Scientist: The target is a bacterial PilZ domain-containing protein, with this sequence: MPPAVYERERRSSRVFMRIRVLLAGKNQQGRRFRHVCETIVISAHGALLYFDQDLEMGSILVLTNPFTADEQECRVVYVGEDSDKGRRVGIEFVTPAPRFWGIEFTHPDWAPAQGGSLRGN

The starting minibinder is: SDLEELEEILRTLRELKPYNPEMLSVMIARMEEAIRMHRNGELSKRETREIIRIFRQRIENFKKFLEFVEREENQ

Predicted structure:
Amino acid sequence: MPPAVYERERRSSRVFMRIRVLLAGKNQQGRRFRHVCETIVISAHGALLYFDQDLEMGSILVLTNPFTADEQECRVVYVGEDSDKGRRVGIEFVTPAPRFWGIEFTHPDWAPAQGGSLRGN
Amino acid sequence: SDLEELEEILRTLRELKPYNPEMLSVMIARMEEAIRMHRNGELSKRETREIIRIFRQRIENFKKFLEFVEREENQ
């Protein structure tokens, strides 16, 4: 069966996981920030998270994993409306970072992951 | 012994403030797996030492992160 379209597809590698990470960059007012924020969904390609600074679509931020200290540049690809739960922001890693989160994402057409791999995260 | 070091890391992980509880649970499960593999002879000495090094570094990184968080909460 060819990859579907398939699943590329449906981003079957997305995981609902609340992770507090460090996000740094500049807001729309040009002010630098460095704040902890919490993810809603993570993937090999990025995350959806809550963050209440005014961010410009397309701006570059730096995300830091608190366990590995890995820093990855990411791009704002979605800015949601304010809500009682906060503002949702979508980010996408500028350079693919499949190991950033310290877990292995299972993809439907992957070989079974060495997901708890102790060497790679 | 290497087993004693692995078990110490597991105890430390279990005692950390659960600021990122889901991620911490993953790390605990990975350490439990490492201990099981070590006891079954499924890890080389080199692999075991690398696991120990990596997890100790991660604990240290997380403790520094917690210090940052606590300083911000006290401002």
């Amino acid at each position: 069966m060819p990859p579907a379209v398939y699943e590329r597809e449906r981003r079957s590698s997305r995981v609902f996981m609340r992770i507090r990470v460090l996000l740094a960059g500049k807001n729309q007012q040009g002010r630098r920030f460095r704040h902890v924020c919490e993810t809603i969904v993570i993937s090999a390609h990025g995350a959806l998270l809550y963050f209440d600074q005014d961010l410009e679509m397309g701006s570059i931020l730096v995300l830091t994993n608190p366990f590995t200290a890995d820093e990855q540049e990411c791009r704002v690809v979605y800015v949601g409306e304010d809500s009682d739960k906060g503002r949702r922001v979508g980010i996408e890693f500028v350079t693919p970072a499949p190991r950033f989160w310290g877990i292995e994402f299972t993809h439907p057409d992957w070989a079974p992951a060495q997901g708890g791999s102790l060497r790679g995260n | 012994s290497d087993l004693e070091e692995l078990e110490e890391i597991l105890r430390t992980l279990r005692e950390l403030k659960p600021y990122n509880p889901e991620m911490l649970s993953v790390m605990i499960a990975r350490m439990e797996e490492a201990i099981r593999m070590h006891r079954n002879g499924e890890l080389s000495k080199r692999e075991t030492r690398e696991i120990i090094r990596i997890f100790r570094q991660r604990i240290e990184n997380f403790k520094k992160f917690l210090e940052f968080v606590e300083r911000e909460e006290n401002q």

All structures and binding effects here are model predictions, so experiments might show something different.

What happens in the first trial, with p.Leu24Phe/p.Arg58Glu in the binder?

Colleague: It is a far poorer predicted binder, so the starting design remains the current lead. Leu24 in the binder's helix 2 and Arg58 in helix 3 both rest against target Phe67, and Arg58 also hydrogen-bonds to target Asn121. The variant has no reliable placement on the target. A bulkier ring or a shorter, oppositely charged side chain could each disrupt the fit around Phe67.

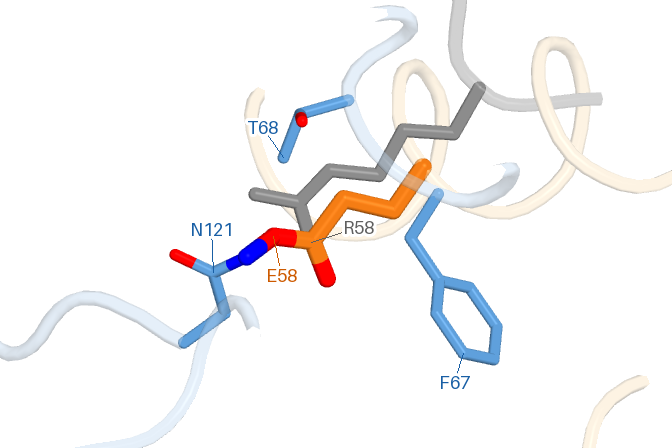
The binder's p.Arg58Glu is shown with the old side chain in gray, the new one in orange, and target Phe67, Thr68 and Asn121 in blue. Dashes in these pictures mark polar contacts in a single prediction; the description keeps to bonds found in a majority of the models.

Scientist: How about p.Glu22Asp/p.Arg30Gln, both in helix 2?

Colleague: Predicted affinity increases, and this becomes the current lead. Binder Glu22 simply lies against target Met17 and Arg18. The shorter Asp22 still meets Met17, but adds a salt bridge to Arg18 and a hydrogen bond to its backbone. Binder Gln30 only grazes target Gly102 and Ser117, giving up the arginine's hydrogen bonds to Gly102 and Asn121. Binder Tyr19 also loses its hold on target Arg20 and Val36. The better-placed acid may outweigh those losses, though neither mutation is tested alone.

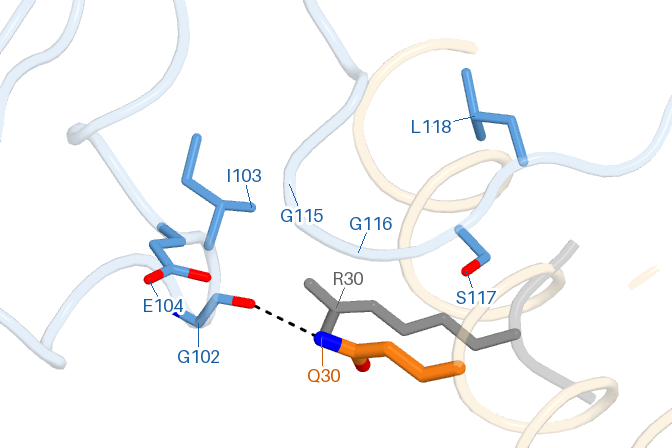
The binder's p.Arg30Gln appears with target Gly102, Ile103, Glu104, Ser117 and Leu118.

Scientist: What does p.Tyr19Leu do in helix 1?

Colleague: It is predicted to diminish binding sharply and is dropped. Binder Tyr19 has no lasting target contact in the current lead, whereas leucine reaches target Arg20. However, the salt bridge from binder Asp22 to target Arg18 disappears, as does binder Val69's contact with target Val36. In this background, the local gain may come at the expense of contacts elsewhere.

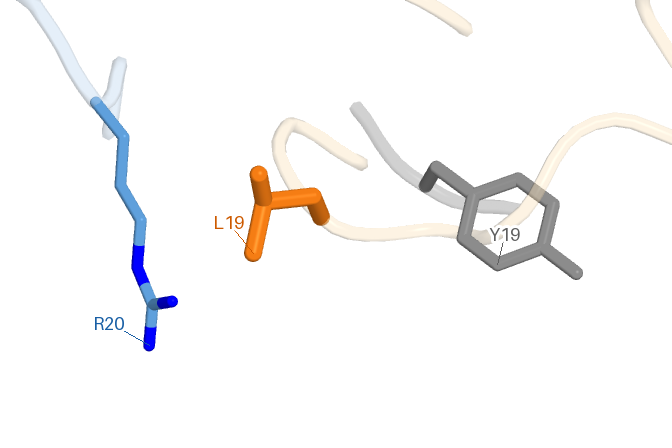
The binder's p.Tyr19Leu is drawn beside target Arg20.

Scientist: And p.Met23Val/p.Glu32Arg, in helix 2?

Colleague: That pair is expected to give a much weaker binder, so the current lead stands. Binder Val23 touches target Met17, Ile19 and Phe67, as methionine does, and binder position 32 stays off the interface. But the binder repositions, and its Phe68 and Val69 leave target Val36. Short, branched valine may fill the hydrophobic patch less well, although the charge reversal could also contribute.

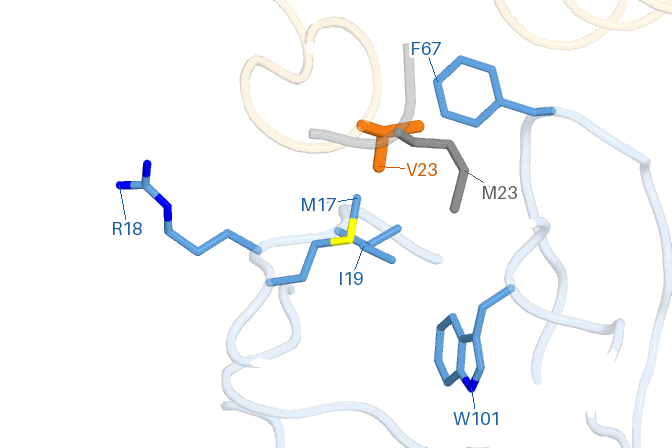
Target Met17, Arg18, Ile19, Phe67 and Trp101 are shown around the binder's p.Met23Val.

Scientist: What about p.Phe65Leu, in helix 3?

Colleague: Predicted affinity decreases steeply, and phenylalanine stays. The ring of binder Phe65 spans target Arg20, Val21, Val36 and Pro66, while leucine reaches only Val36 and Pro66. Binder Glu73 also loses its salt bridge to target Arg20. This mutation comes alone, so it suggests that the site needs the ring's breadth as well as its hydrophobicity.

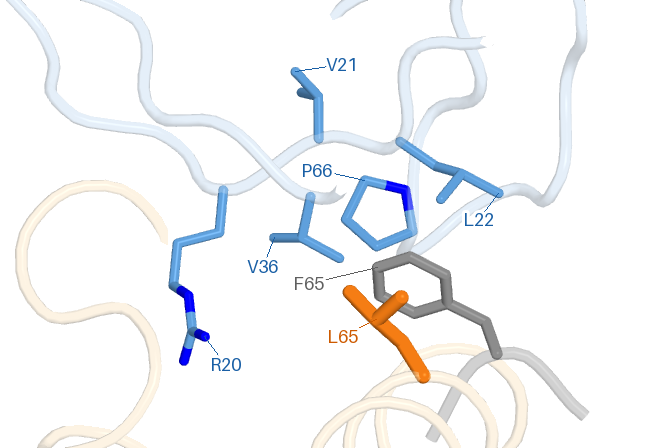
The binder's p.Phe65Leu is shown with target Arg20, Val21, Leu22, Val36 and Pro66.

Scientist: How does p.Asn61Gln/p.Phe65Ile fare in that same helix?

Colleague: It is computed to be strongly unfavorable and is discarded. Binder Asn61 normally lies against target Phe67 and hydrogen-bonds to its backbone. The variant finds no dependable binding position, so its contacts are unknown. Losing the ring at binder position 65 may hurt again, and glutamine's extra length could misplace the amide.

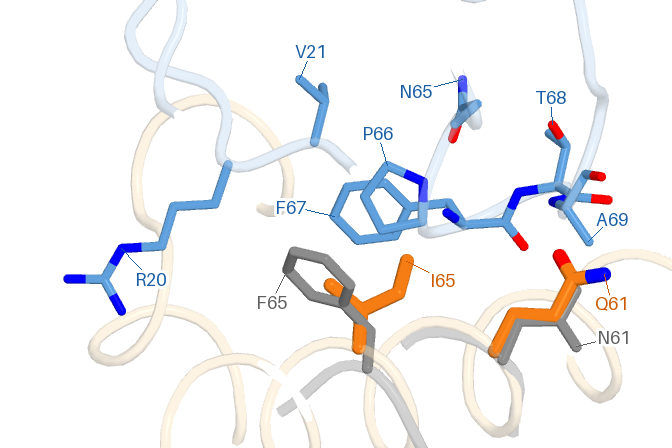
The binder's p.Asn61Gln/p.Phe65Ile is laid onto the earlier design's pose, with target Arg20, Val21, Pro66, Phe67 and Thr68.

Scientist: What comes of p.Glu33Ile/p.Val69Leu?

Colleague: The result is a much poorer predicted binder, and neither mutation is kept. In the binder's helix 2, Ile33 meets target Leu118, where glutamate has no regular partner. In helix 3, Leu69 retains valine's contact with target Val36 and adds Arg20. Those added contacts don't explain the decline.

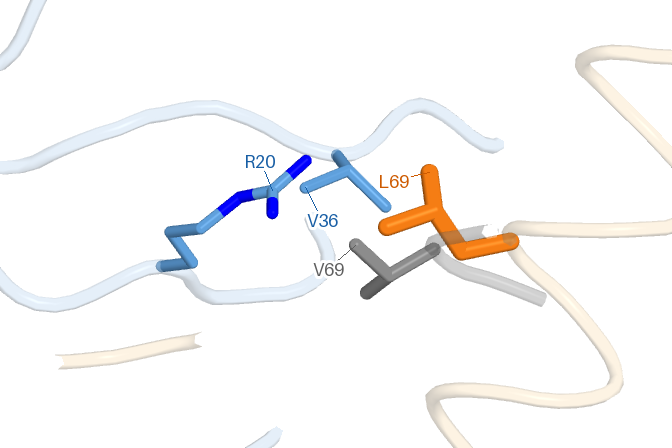
The binder's p.Val69Leu appears beside target Arg20 and Val36.

Scientist: And p.Arg14Ala, in helix 1?

Colleague: It is predicted to boost binding and joins the current lead. Neither side chain at binder position 14 engages the target, so contacts offer no explanation. Alanine suits helices, and removing a positive charge might ease the approach to the target's arginines, but both ideas are inferences.

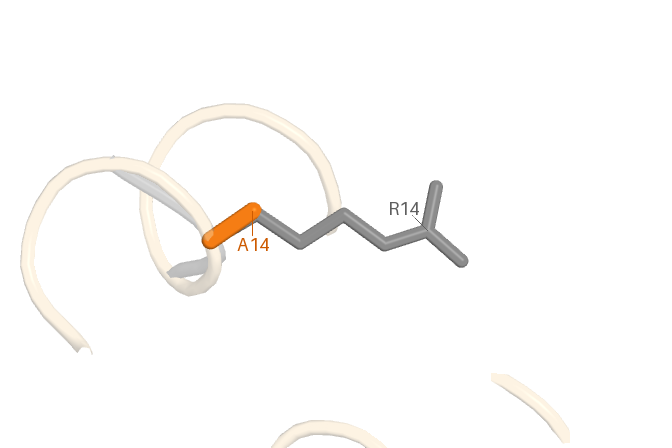
The binder's p.Arg14Ala is shown with the old binder laid onto the new pose and no target residue close enough to draw.

Scientist: What is the effect of p.Met23Arg/p.Glu47Gln?

Colleague: Predicted affinity decreases greatly, leaving the current lead unchanged. No trustworthy complex emerges. Binder Met23 sits among the nonpolar target residues Met17, Ile19 and Phe67, where burying a charge would probably be costly. Binder Glu47, in helix 3, only brushes target Arg119, so it seems the less likely cause.

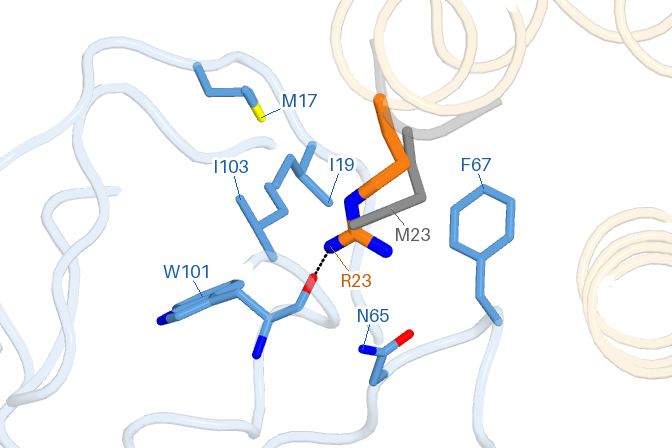
The binder's p.Met23Arg is drawn with target Met17, Ile19, Phe67, Trp101 and Ile103.

Scientist: How about p.Met23Val/p.Phe68Tyr?

Colleague: This is expected to be a far weaker binder and is set aside. In the binder's helix 3, Tyr68 keeps phenylalanine's contacts with target Leu22, Arg34 and Val36 and adds a hydrogen bond to the Arg34 backbone. Binder Val23 retains methionine's partners, yet the binder moves, and its Phe65 loses target Val21. Both Val23 variants reposition and fare badly, which casts suspicion on valine without isolating it.

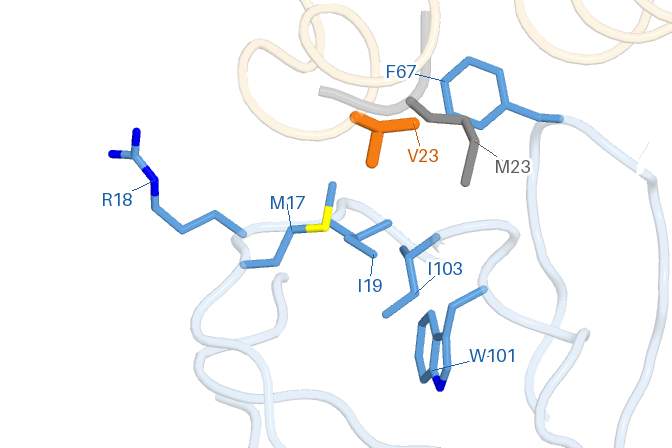
The binder's p.Met23Val is shown near target Met17, Arg18, Ile19, Phe67, Trp101 and Ile103.

Scientist: What happens with p.Tyr19Met/p.Phe62Tyr?

Colleague: The combination is computed to be highly unfavorable, so the current lead holds. Binder Met19 leans on target Arg20, which tyrosine only skims. In helix 3, binder Tyr62 preserves the backbone hydrogen bond to target Pro66 and the contact with Phe67, but no longer nestles against Pro66. The binder also settles differently. The added hydroxyl may suit this nonpolar spot poorly, though either mutation could be responsible.

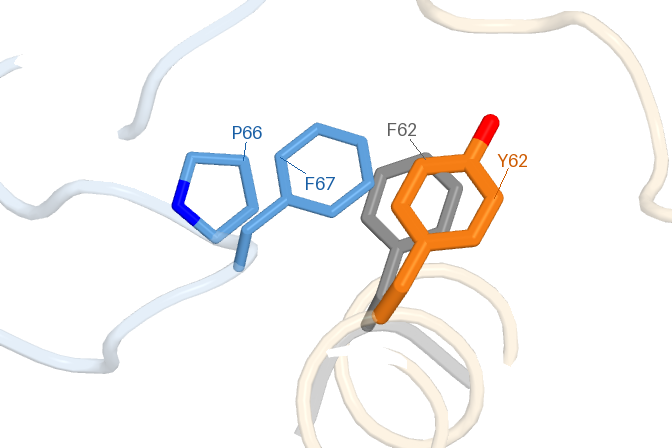
The binder's p.Phe62Tyr appears with target Pro66 and Phe67.

Scientist: And p.Tyr19Ile/p.Asp22Asn?

Colleague: They are predicted to diminish binding severely and are not retained. The variant's position on the target is uncertain. Neutral asparagine cannot reproduce binder Asp22's salt bridge with target Arg18, which is a plausible cause. Binder Tyr19 has only slight contact to lose, but branched isoleucine might disturb its helix.

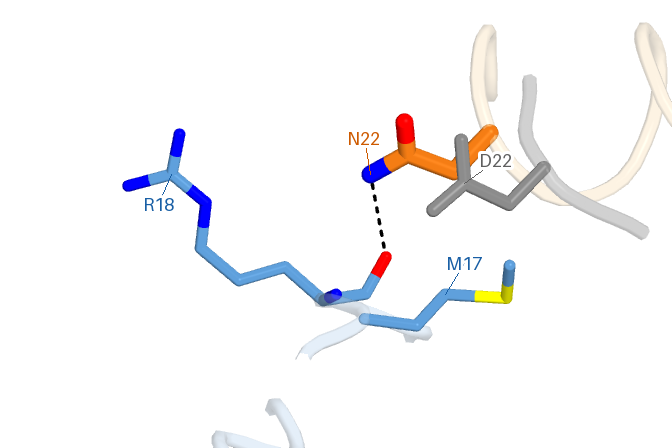
The binder's p.Asp22Asn is drawn beside target Met17 and Arg18.

Scientist: What does p.Asn20Glu/p.Glu47Ala do?

Colleague: It gives a better predicted binder, which becomes the current lead. Asn20, in the loop between the binder's first two helices, touches only target Phe67. Glu20 keeps that contact, reaches target Ile19, and forms both a salt bridge with target Arg20 and a hydrogen bond to its backbone. Binder Ala47 gives up just a faint contact with target Arg119. Binder Val26 also gains target Ile103, and binder Gln30 hydrogen-bonds to the backbone of target Gly102. The new charge pairing is the likeliest benefit, though the mutations are not separated.

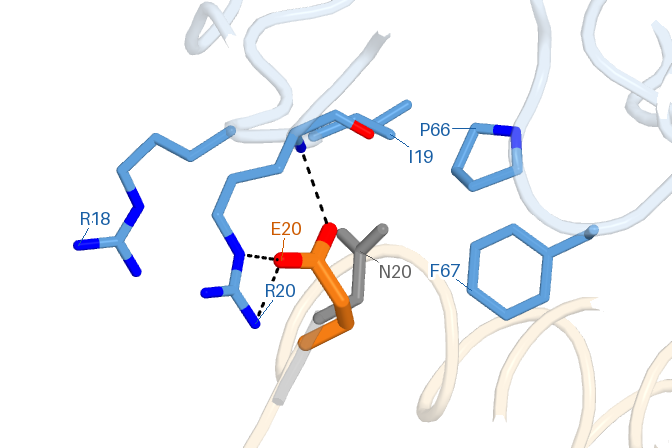
The binder's p.Asn20Glu is shown with target Arg18, Ile19, Arg20, Pro66 and Phe67.

Scientist: How does p.Tyr19Leu/p.Gln57Asn fare?

Colleague: Predicted affinity is essentially unchanged, so the current lead stays. Binder residue 19 now makes a backbone hydrogen bond to target Arg20 with either side chain. Binder position 57, in helix 3, remains at the fringe of target Phe67. Leucine's earlier penalty evidently depends on context. Perhaps binder Glu20 now steadies this region, although Asn57 might also compensate.

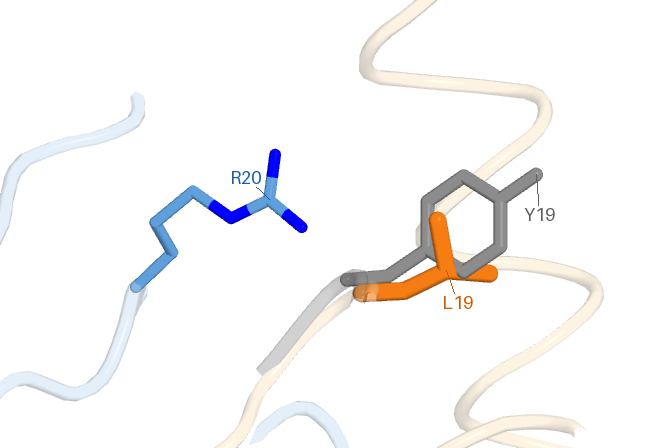
Target Arg20 is shown next to the binder's p.Tyr19Leu.

Scientist: What about p.Ala47Ser/p.Phe68Ile, both in helix 3?

Colleague: The pair is computed to be roughly neutral and is not adopted. Binder position 47 stays clear of the target. Binder Ile68 has a lighter contact with target Val36 than phenylalanine does, but binder Val69 and Glu72 now engage Val36, and binder Phe65 regains target Val21. These neighbors may make up for the missing ring.

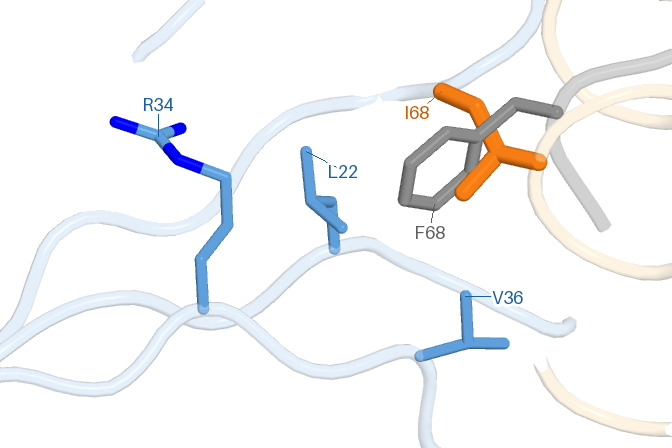
The binder's p.Phe68Ile appears with target Leu22, Arg34 and Val36.

Scientist: And p.Leu24Met/p.Ser44Leu?

Colleague: That variant is expected to be a much weaker binder and is dropped. Binder Met24 meets target Phe67 just as leucine does, and binder position 44, in the loop before helix 3, stays away from the target. The contacts don't account for the loss. Methionine may fit less snugly, or replacing serine may destabilize the binder's turn.

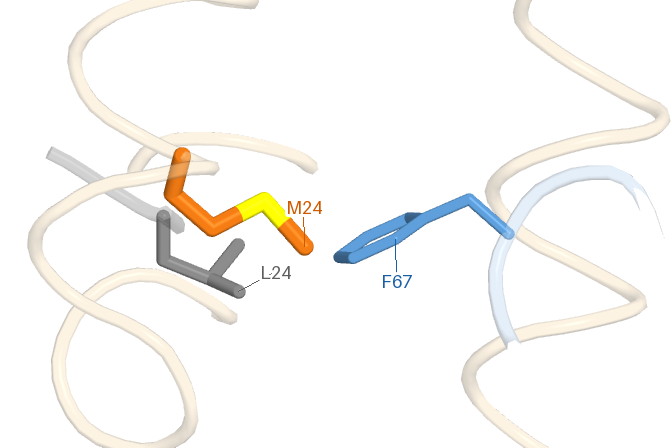
The binder's p.Leu24Met is drawn beside target Phe67.

Scientist: Which design is best overall?

Colleague: The one carrying p.Arg14Ala/p.Asn20Glu/p.Glu22Asp/p.Arg30Gln/p.Glu47Ala. It is a far better predicted binder than the start, with a confidently modelled interface.

Its sequence is: SDLEELEEILRTLAELKPYEPDMLSVMIAQMEEAIRMHRNGELSKRATREIIRIFRQRIENFKKFLEFVEREENQ

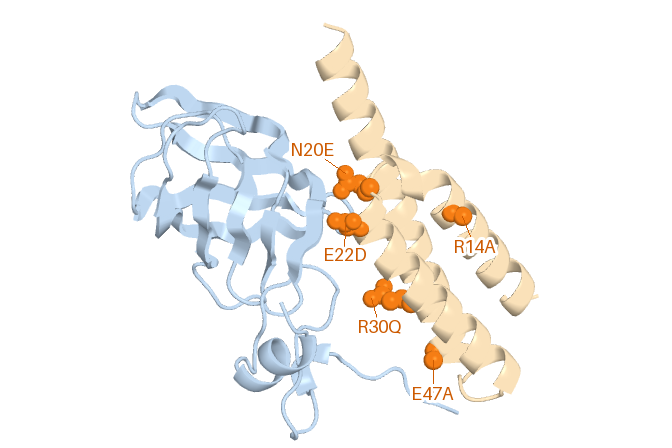
The whole final complex shows the target in pale blue, the binder in pale orange, and side chains that differ from the start as orange spheres.

Scientist: So what does this target want from a binder?

Colleague: The predictions favor a hydrophobic center with acids at its edge. Binder Met23, Leu24, Met27, Arg58, Asn61 and Phe62 surround target Phe67, while binder Met23 and Val26 cover target Met17 and Ile103. Binder Phe65 supplies a broad ring across target Arg20, Val36 and Pro66. Binder Glu20 and Asp22 pair with target Arg20 and Arg18, respectively, and the amides of binder Gln30 and Asn61 hydrogen-bond to the target's backbone.

The clearest thing to avoid is shrinking binder Phe65. With less certainty, since these mutations come in pairs, the predictions also disfavor a short or charged residue at binder position 23, neutralizing Asp22, and altering Leu24, Arg58, Asn61 or Phe62. They favor alanine over arginine at binder position 14, away from the interface, and allow some latitude at 47 and 57, while tolerance at 19 and 68 seems to depend on context. Extra contacts alone do not ensure stronger predicted binding.